Nanobody substitutions against an Actinomycetes plasmid activator

The site on this target, a plasmid replication, integration and excision activator from Actinomycetes, posed a mixed chemical problem. A nanobody had to cover aromatic and aliphatic side chains while accommodating nearby loops rich in charges and backbone polar groups. No experimental measurements were used, so all structures and binding effects here are computational predictions.

Target sequence: MAIPHNFRVTFDEAFPHGCYMVGEVEQIKDFEASTASKPVFARDKATGEFVWQVTVVDCDPDARDKTVKIKVSSPVRPVPPAPLAGLPFIPVEFDGMTVTPWLNGQRIAYSVRAREMRAPRAAGKPSTASAGSAAGKDAA

Starting nanobody: QVQLVESGGGLVQPGGRLRLSCAASGFSISRAQMQWYRQSPGTERELVAAILGFSDYTDYGDSVKGRFTISRDNAKTTVYLEMNSLKPEDTATYYCSAYYGDELYWGRGTQVTVSS

The predicted pose of the binder on its target:
Amino acid sequence: MAIPHNFRVTFDEAFPHGCYMVGEVEQIKDFEASTASKPVFARDKATGEFVWQVTVVDCDPDARDKTVKIKVSSPVRPVPPAPLAGLPFIPVEFDGMTVTPWLNGQRIAYSVRAREMRAPRAAGKPSTASAGSAAGKDAA
Amino acid sequence: QVQLVESGGGLVQPGGRLRLSCAASGFSISRAQMQWYRQSPGTERELVAAILGFSDYTDYGDSVKGRFTISRDNAKTTVYLEMNSLKPEDTATYYCSAYYGDELYWGRGTQVTVSS
């Protein structure tokens, strides 16, 4: 049996308190092929798609103040949800997430990838209206 | 009920400094995005600084970067704006704002006047 080098995770498993996108979506360059005047952009070896980077801040109150950089493979630049009132920090979620451990010097670090960035789903809403406590009256 | 009360505004000479405070009540700022906006007469409201209440990640408007510092004290439920090297262009009403529970809340504002 071989343990894979990457592990699928759900967004809720990786960010149980959610996260906020900060800054802008960046397109990752292929440093070996790029020059200062002629950028060459990195591609996902498995899909051939461009690789984008989204920086997020974990909302977990017990997390350190560290940002997480998430790589997204997509043929087009991922579009973040529209920010409310021009706020610089945008709540986001990701689908198709994987984590890959790697050795950074003497420490284990994790590379985080996703297939899609999207607006948060309505948290806590029941899939059936009935079951219960119709907490109901959420507005937004 | 969410409330935001700004204080610390006033009249100051160019090159001076002020510290604004925003006392928050009715929610935990540790779960919010907190920010300062400003608006001068005849202009649109502009973002000055923002901080996440669950981290120390911050962002600043280009015109204030390097001169202003946003901070928070979750135990006192208060957000601060330290304003250094003030310029006449910084004259505005400064508003504390909170994004919490998918809603955006505003304080009443405090006036800062930089007069030479």

Numbering runs sequentially along each chain and follows no antibody convention. Each design was built on, and compared with, the best so far, called the baseline.

Design 1. The predicted effect of F54→I, in CDR2, was an improvement in binding. The phenylalanine had lain against target Y20, D58 and C59. Isoleucine kept C59 and met P61 instead of the other two, while the binder shifted and its L104 reached target L84. A compact, branched side chain may have suited this loop better, though the shift could also have contributed. This became the baseline.

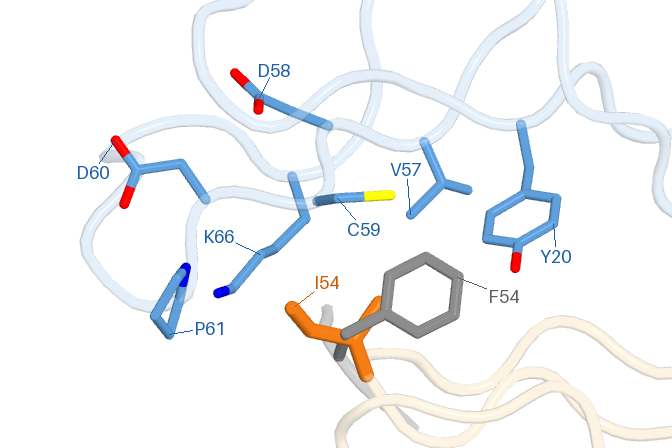
F54→I near target Y20, D58, C59 and P61, with the old side chain gray, the new one orange and target residues blue. These views use one predicted model apiece and draw its polar contacts as dashes; a bond that most other predictions lack is treated as absent in the text.

Design 2. For Y57→R/Y99→I, in CDR2 and CDR3, the predicted binding outlook was strongly negative. Binder Y57 had covered target V22, V57 and F89, and binder Y99 had covered Y20, L84, L87 and P91. The variant could not be placed reliably on the target. Removing both rings and bringing a charge to a nonpolar patch was a plausible cause, but the two effects could not be separated.

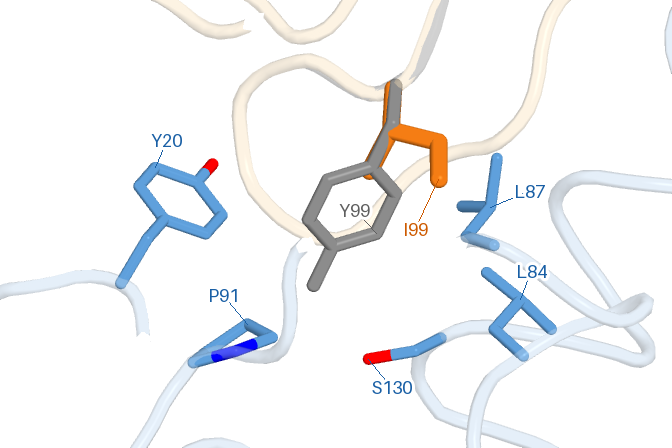
Y99→I, laid onto the earlier design's pose, with target Y20, L84, L87 and P91.

Design 3. S55→Y, in CDR2, was expected to weaken the complex. Serine had only grazed target V57, whereas tyrosine rested on both V57 and K66, and the binder moved. The added contact did not explain the loss. The ring may have fitted poorly with the rest of CDR2 as it then stood.

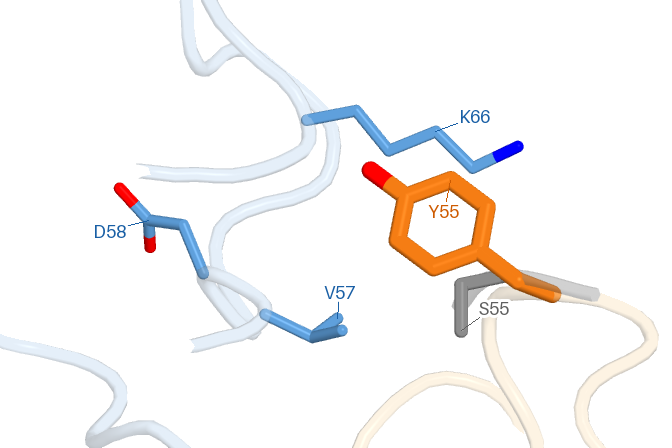
S55→Y with target V57, D58 and K66.

Design 4. L52→V, in CDR2, likely made the nanobody a much looser binder. Leucine had spanned target Y20, V57 and F89. The shorter valine kept the aromatic partners but lost V57, and the binder shifted, bringing its S55 against target K66. With serine at 55, the loop apparently could not make up for the lost hydrophobic packing.

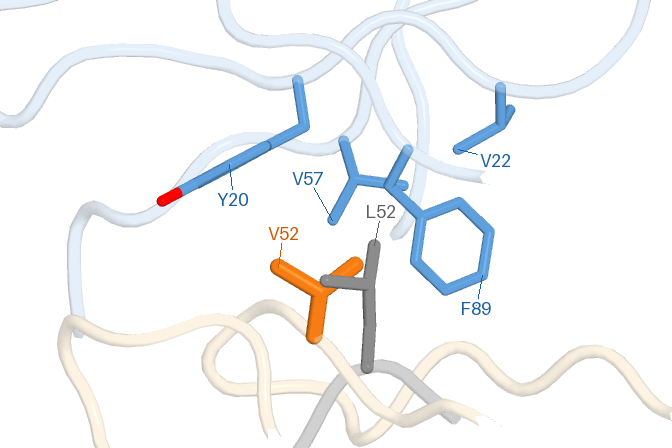
L52→V with target Y20, V22, V57 and F89.

Design 5. With Y57→I in CDR2, the nanobody was predicted to bind worse. Tyrosine had bridged target V22, V57 and F89, but isoleucine reached only F89 in an altered pose. Nonpolar character alone seemed insufficient here, and the length and flat face of the ring probably mattered.

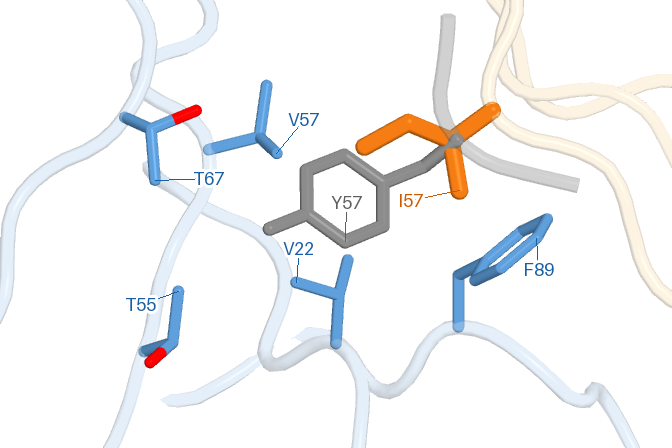
Y57→I with target V22, V57, T67 and F89.

Design 6. Given Q35→D, in CDR1, the binder would likely bind far worse. Glutamine had leaned on target L87, and with aspartate no dependable binding arrangement emerged. A short carboxylate beside a leucine would probably shed water without finding a polar partner in return.

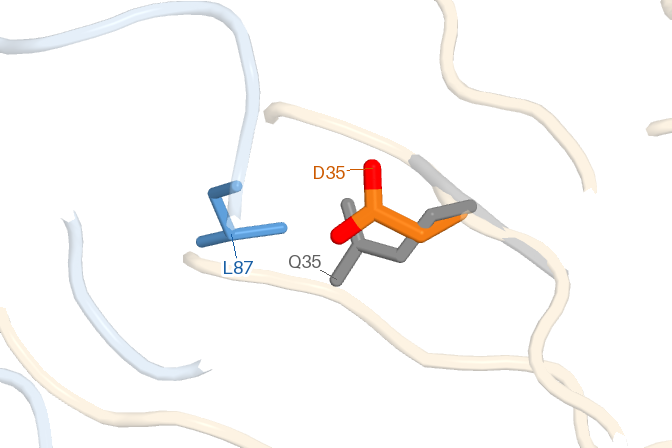
Q35→D, laid onto the earlier design's pose, with target L87.

Design 7. The computed effect of Y99→R, in CDR3, was a reduction in binding. Arginine preserved the tyrosine's contacts with target L84, L87 and P91, as its long aliphatic stem allows, but lost Y20. That loss, or a positive charge on a largely nonpolar surface, may have been the cost.

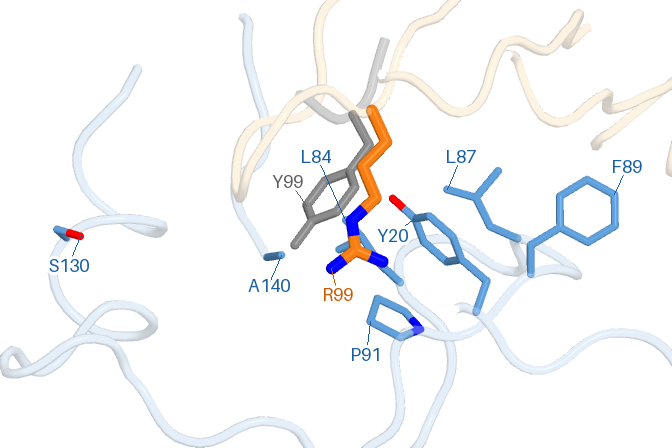
Y99→R with target Y20, L84, L87 and P91.

Design 8. For L52→V/S55→Q, both in CDR2, the predicted binding outlook was positive. Where serine had merely brushed target V57, glutamine hydrogen-bonded to the backbone of A63 and R64 and lay along K66. In the shifted pose, valine held all of leucine's partners, target Y20, V57 and F89. Binder Y57 gained target K66, while binder L104 left L84.

Comparison with design 4 isolated the glutamine, which turned an unfavorable valine variant into a favorable one, perhaps by anchoring CDR2 where valine could reach V57. Whether valine itself helped remained unknown. Both substitutions joined I54 in the baseline.

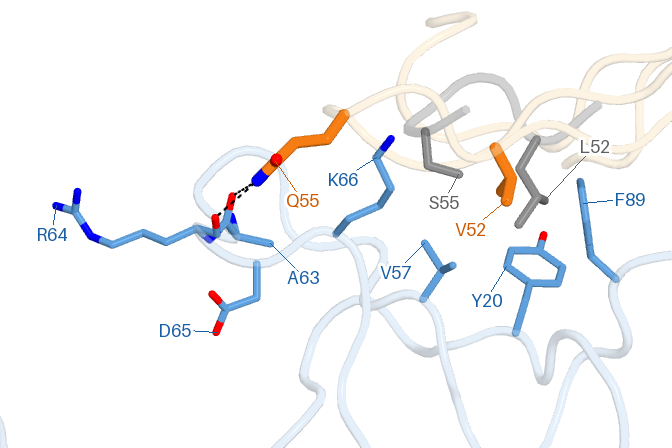
L52→V/S55→Q with target Y20, V57, A63, R64, K66 and F89.

Design 9. Q33→L/Q55→W, in CDR1 and CDR2, was expected to weaken the complex severely. Binder Q33 had packed against target Y20, L87 and F89 and hydrogen-bonded to the F89 backbone, while Q55 had bonded to the A63 and R64 backbone. The variant yielded no trustworthy pose. A leucine side chain cannot hydrogen-bond, and tryptophan may have been too bulky, so either could have been responsible.

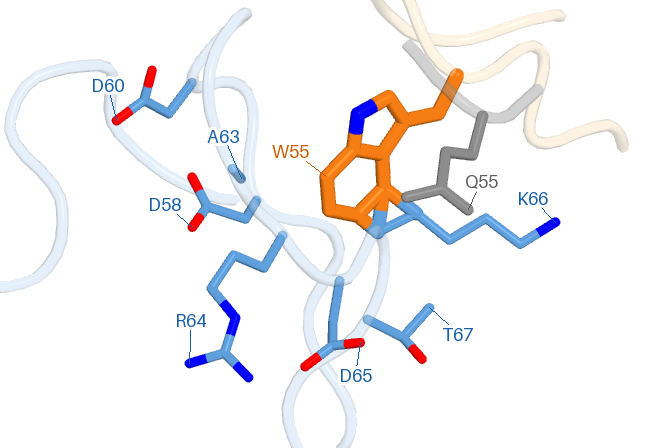
Q55→W with target A63, R64, D65 and K66.

Design 10. Q55→Y/D102→Y, in CDR2 and CDR3, likely made the nanobody a tighter binder. Y55 gave up glutamine's bond to the target R64 backbone, kept the one to A63, and spread across A63, R64, D65 and K66. Binder D102 had had no stable partner, but Y102 hydrogen-bonded to target E93 and rested on P120 and the helical A122 and A123.

Both sites offered a surface for a ring and an acceptor for a hydroxyl, though neither substitution could be credited alone. Y55 sat differently than in design 3, possibly because position 52 was now valine. Both tyrosines were carried into the baseline.

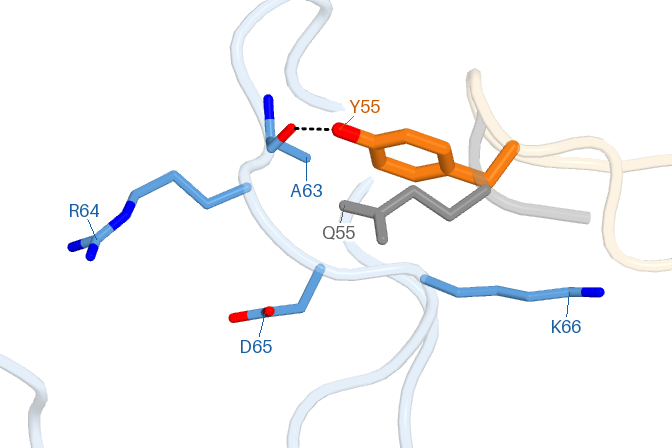
Q55→Y with target A63, R64, D65 and K66.

Design 11. With Y57→V/Y99→F, in CDR2 and CDR3, the nanobody was predicted to bind worse. Valine kept target V57, K66 and F89 but fell short of V22 and T67. Phenylalanine kept Y20, L87 and P91 but lost L84. The reduced reach at binder position 57 echoed design 5, although the missing hydroxyl at 99 may have shared the cost.

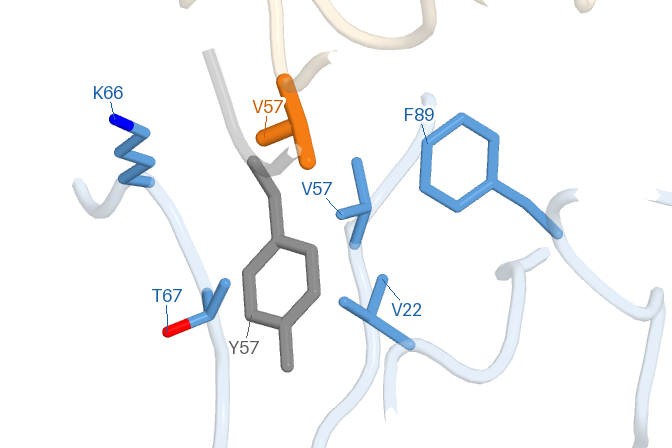
Y57→V with target V22, V57, K66, T67 and F89.

Design 12. Given Y55→E, in CDR2, the binder would likely bind much worse. The bond to the target A63 backbone and the broad loop packing vanished, leaving glutamate just skimming K66 and T67. Binder V52 lost target V57 and binder Y57 lost K66, while new contacts from binder I54 to K66 and W106 to G136 did not compensate. A carboxylate cannot donate a hydrogen bond to a backbone carbonyl, and target D65 may have repelled it.

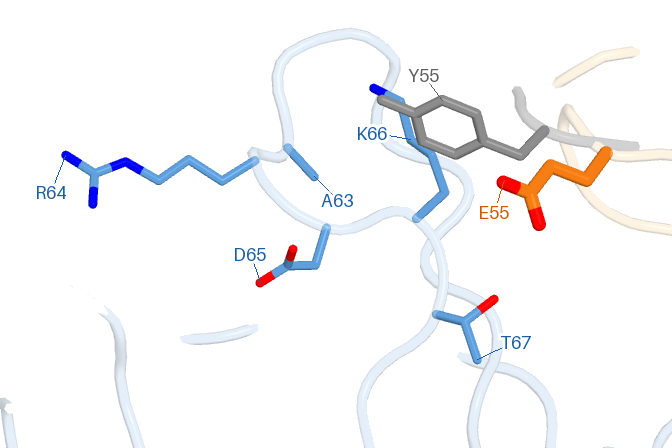
Y55→E with target A63, R64, D65, K66 and T67.

Design 13. The predicted effect of Y55→S/Y57→V, both in CDR2, was a large reduction in binding. Y55 had covered the target loop from A63 to K66, and Y57 the adjoining patch including V22, T67 and F89. Without them, the binder's placement became uncertain. Two small side chains probably could not fill the space the rings had occupied.

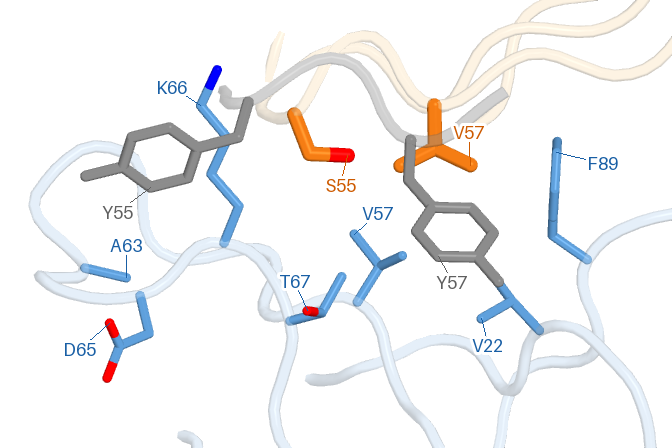
Y55→S/Y57→V with target V22, V57, A63, K66, T67 and F89.

Design 14. For R31→S, in CDR1, the predicted binding outlook was neutral. Arginine had made only glancing contact with target H17 and C59, and serine made no lasting contact. This peripheral position seemed to contribute little, and the baseline kept R31.

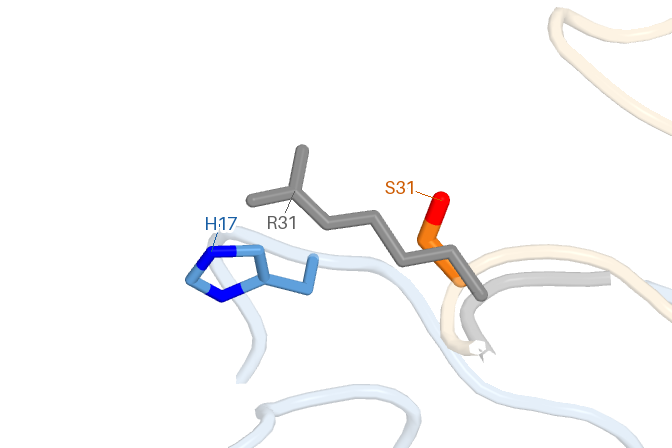
R31→S with target H17.

Design 15. Y55→Q/Y57→V, both in CDR2, was expected to weaken the complex. Glutamine traded the tyrosine's broad packing for bonds to the target A63 and R64 backbone, retaining K66, and valine again missed V22 and T67. The loss was smaller than in design 13, which differed only by serine at 55. This supported the value of a side chain long enough to hydrogen-bond to that loop.

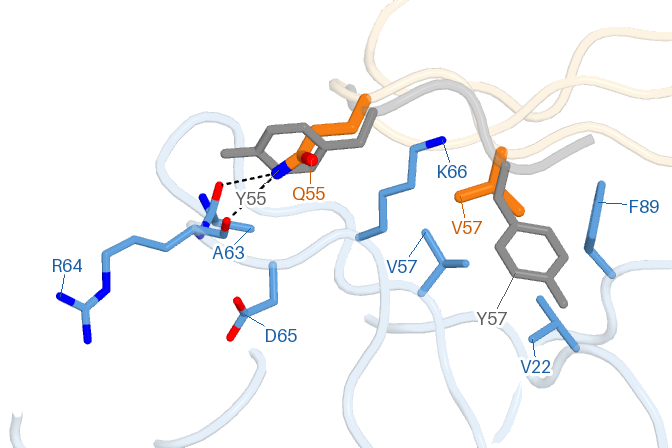
Y55→Q/Y57→V with target V22, V57, A63, R64, K66 and F89.

Design 16. Y99→N/Y105→R, both in CDR3, likely made the nanobody neither a tighter nor a looser binder. N99 kept target L87, gave up L84 and P91, and replaced packing on Y20 with a backbone-mediated hydrogen bond. R105 lost the tyrosine's contact with target K137. Elsewhere, binder R31 gained a backbone-mediated bond to Y20, and binder Y102 picked up P91 but lost A123. These gains may have offset the losses, so a ring at 99 did not appear essential. The baseline was unchanged.

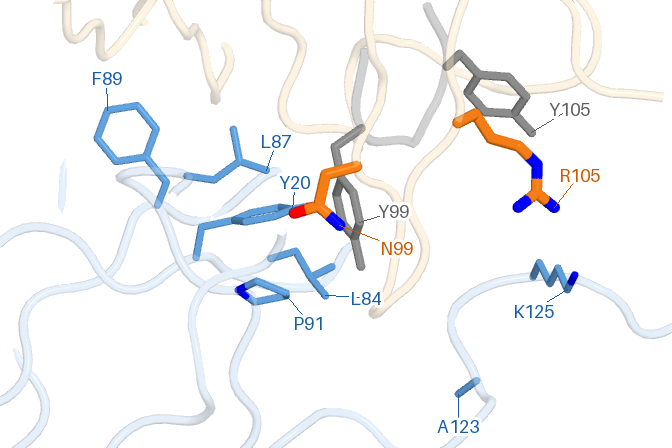
Y99→N/Y105→R with target Y20, L84, L87, P91 and A123.

The best overall was design 10, carrying L52→V/F54→I/S55→Y/D102→Y. It was predicted to bind far better than the starting nanobody, with moderate confidence in the modelled interface.

Final nanobody: QVQLVESGGGLVQPGGRLRLSCAASGFSISRAQMQWYRQSPGTERELVAAIVGIYDYTDYGDSVKGRFTISRDNAKTTVYLEMNSLKPEDTATYYCSAYYGYELYWGRGTQVTVSS

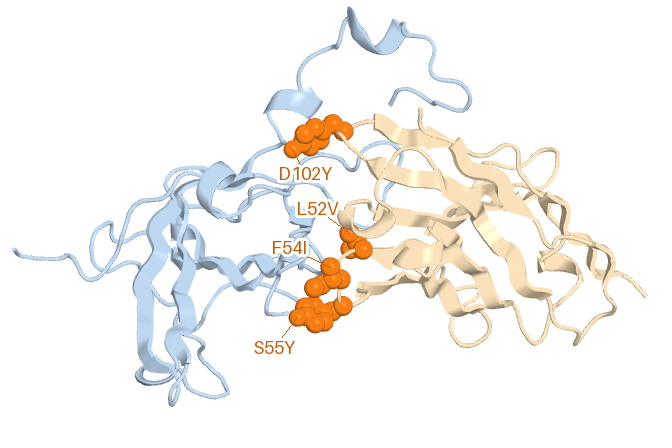
The final complex, with the target pale blue, the binder pale orange and side chains that differ from the start as orange spheres.

The predictions favored a binder that covered the nonpolar surface around target Y20, V22, V57 and F89 and also gripped the A63–K66 loop. Binder position 57 did best with tyrosine and position 54 with a compact isoleucine. Positions 52 and 55 were best chosen together: valine at 52 worked alongside glutamine or tyrosine at 55, both long, neutral hydrogen-bond donors.

The favored design also kept binder Q33 and Y37 bonded to the backbone of target F89 and A85, with Q35 left intact. In CDR3, Y102 reached target E93 and P120, and E103 formed a salt bridge with K137, though neither was tested alone. Position 99 fared best when it engaged target Y20, by ring packing or a hydrogen bond, and position 31 tolerated shortening. The predictions argued against acidic residues at binder positions 35 and 55, arginine at 99, shorter aliphatic side chains at 57, and valine at 52 paired with serine at 55.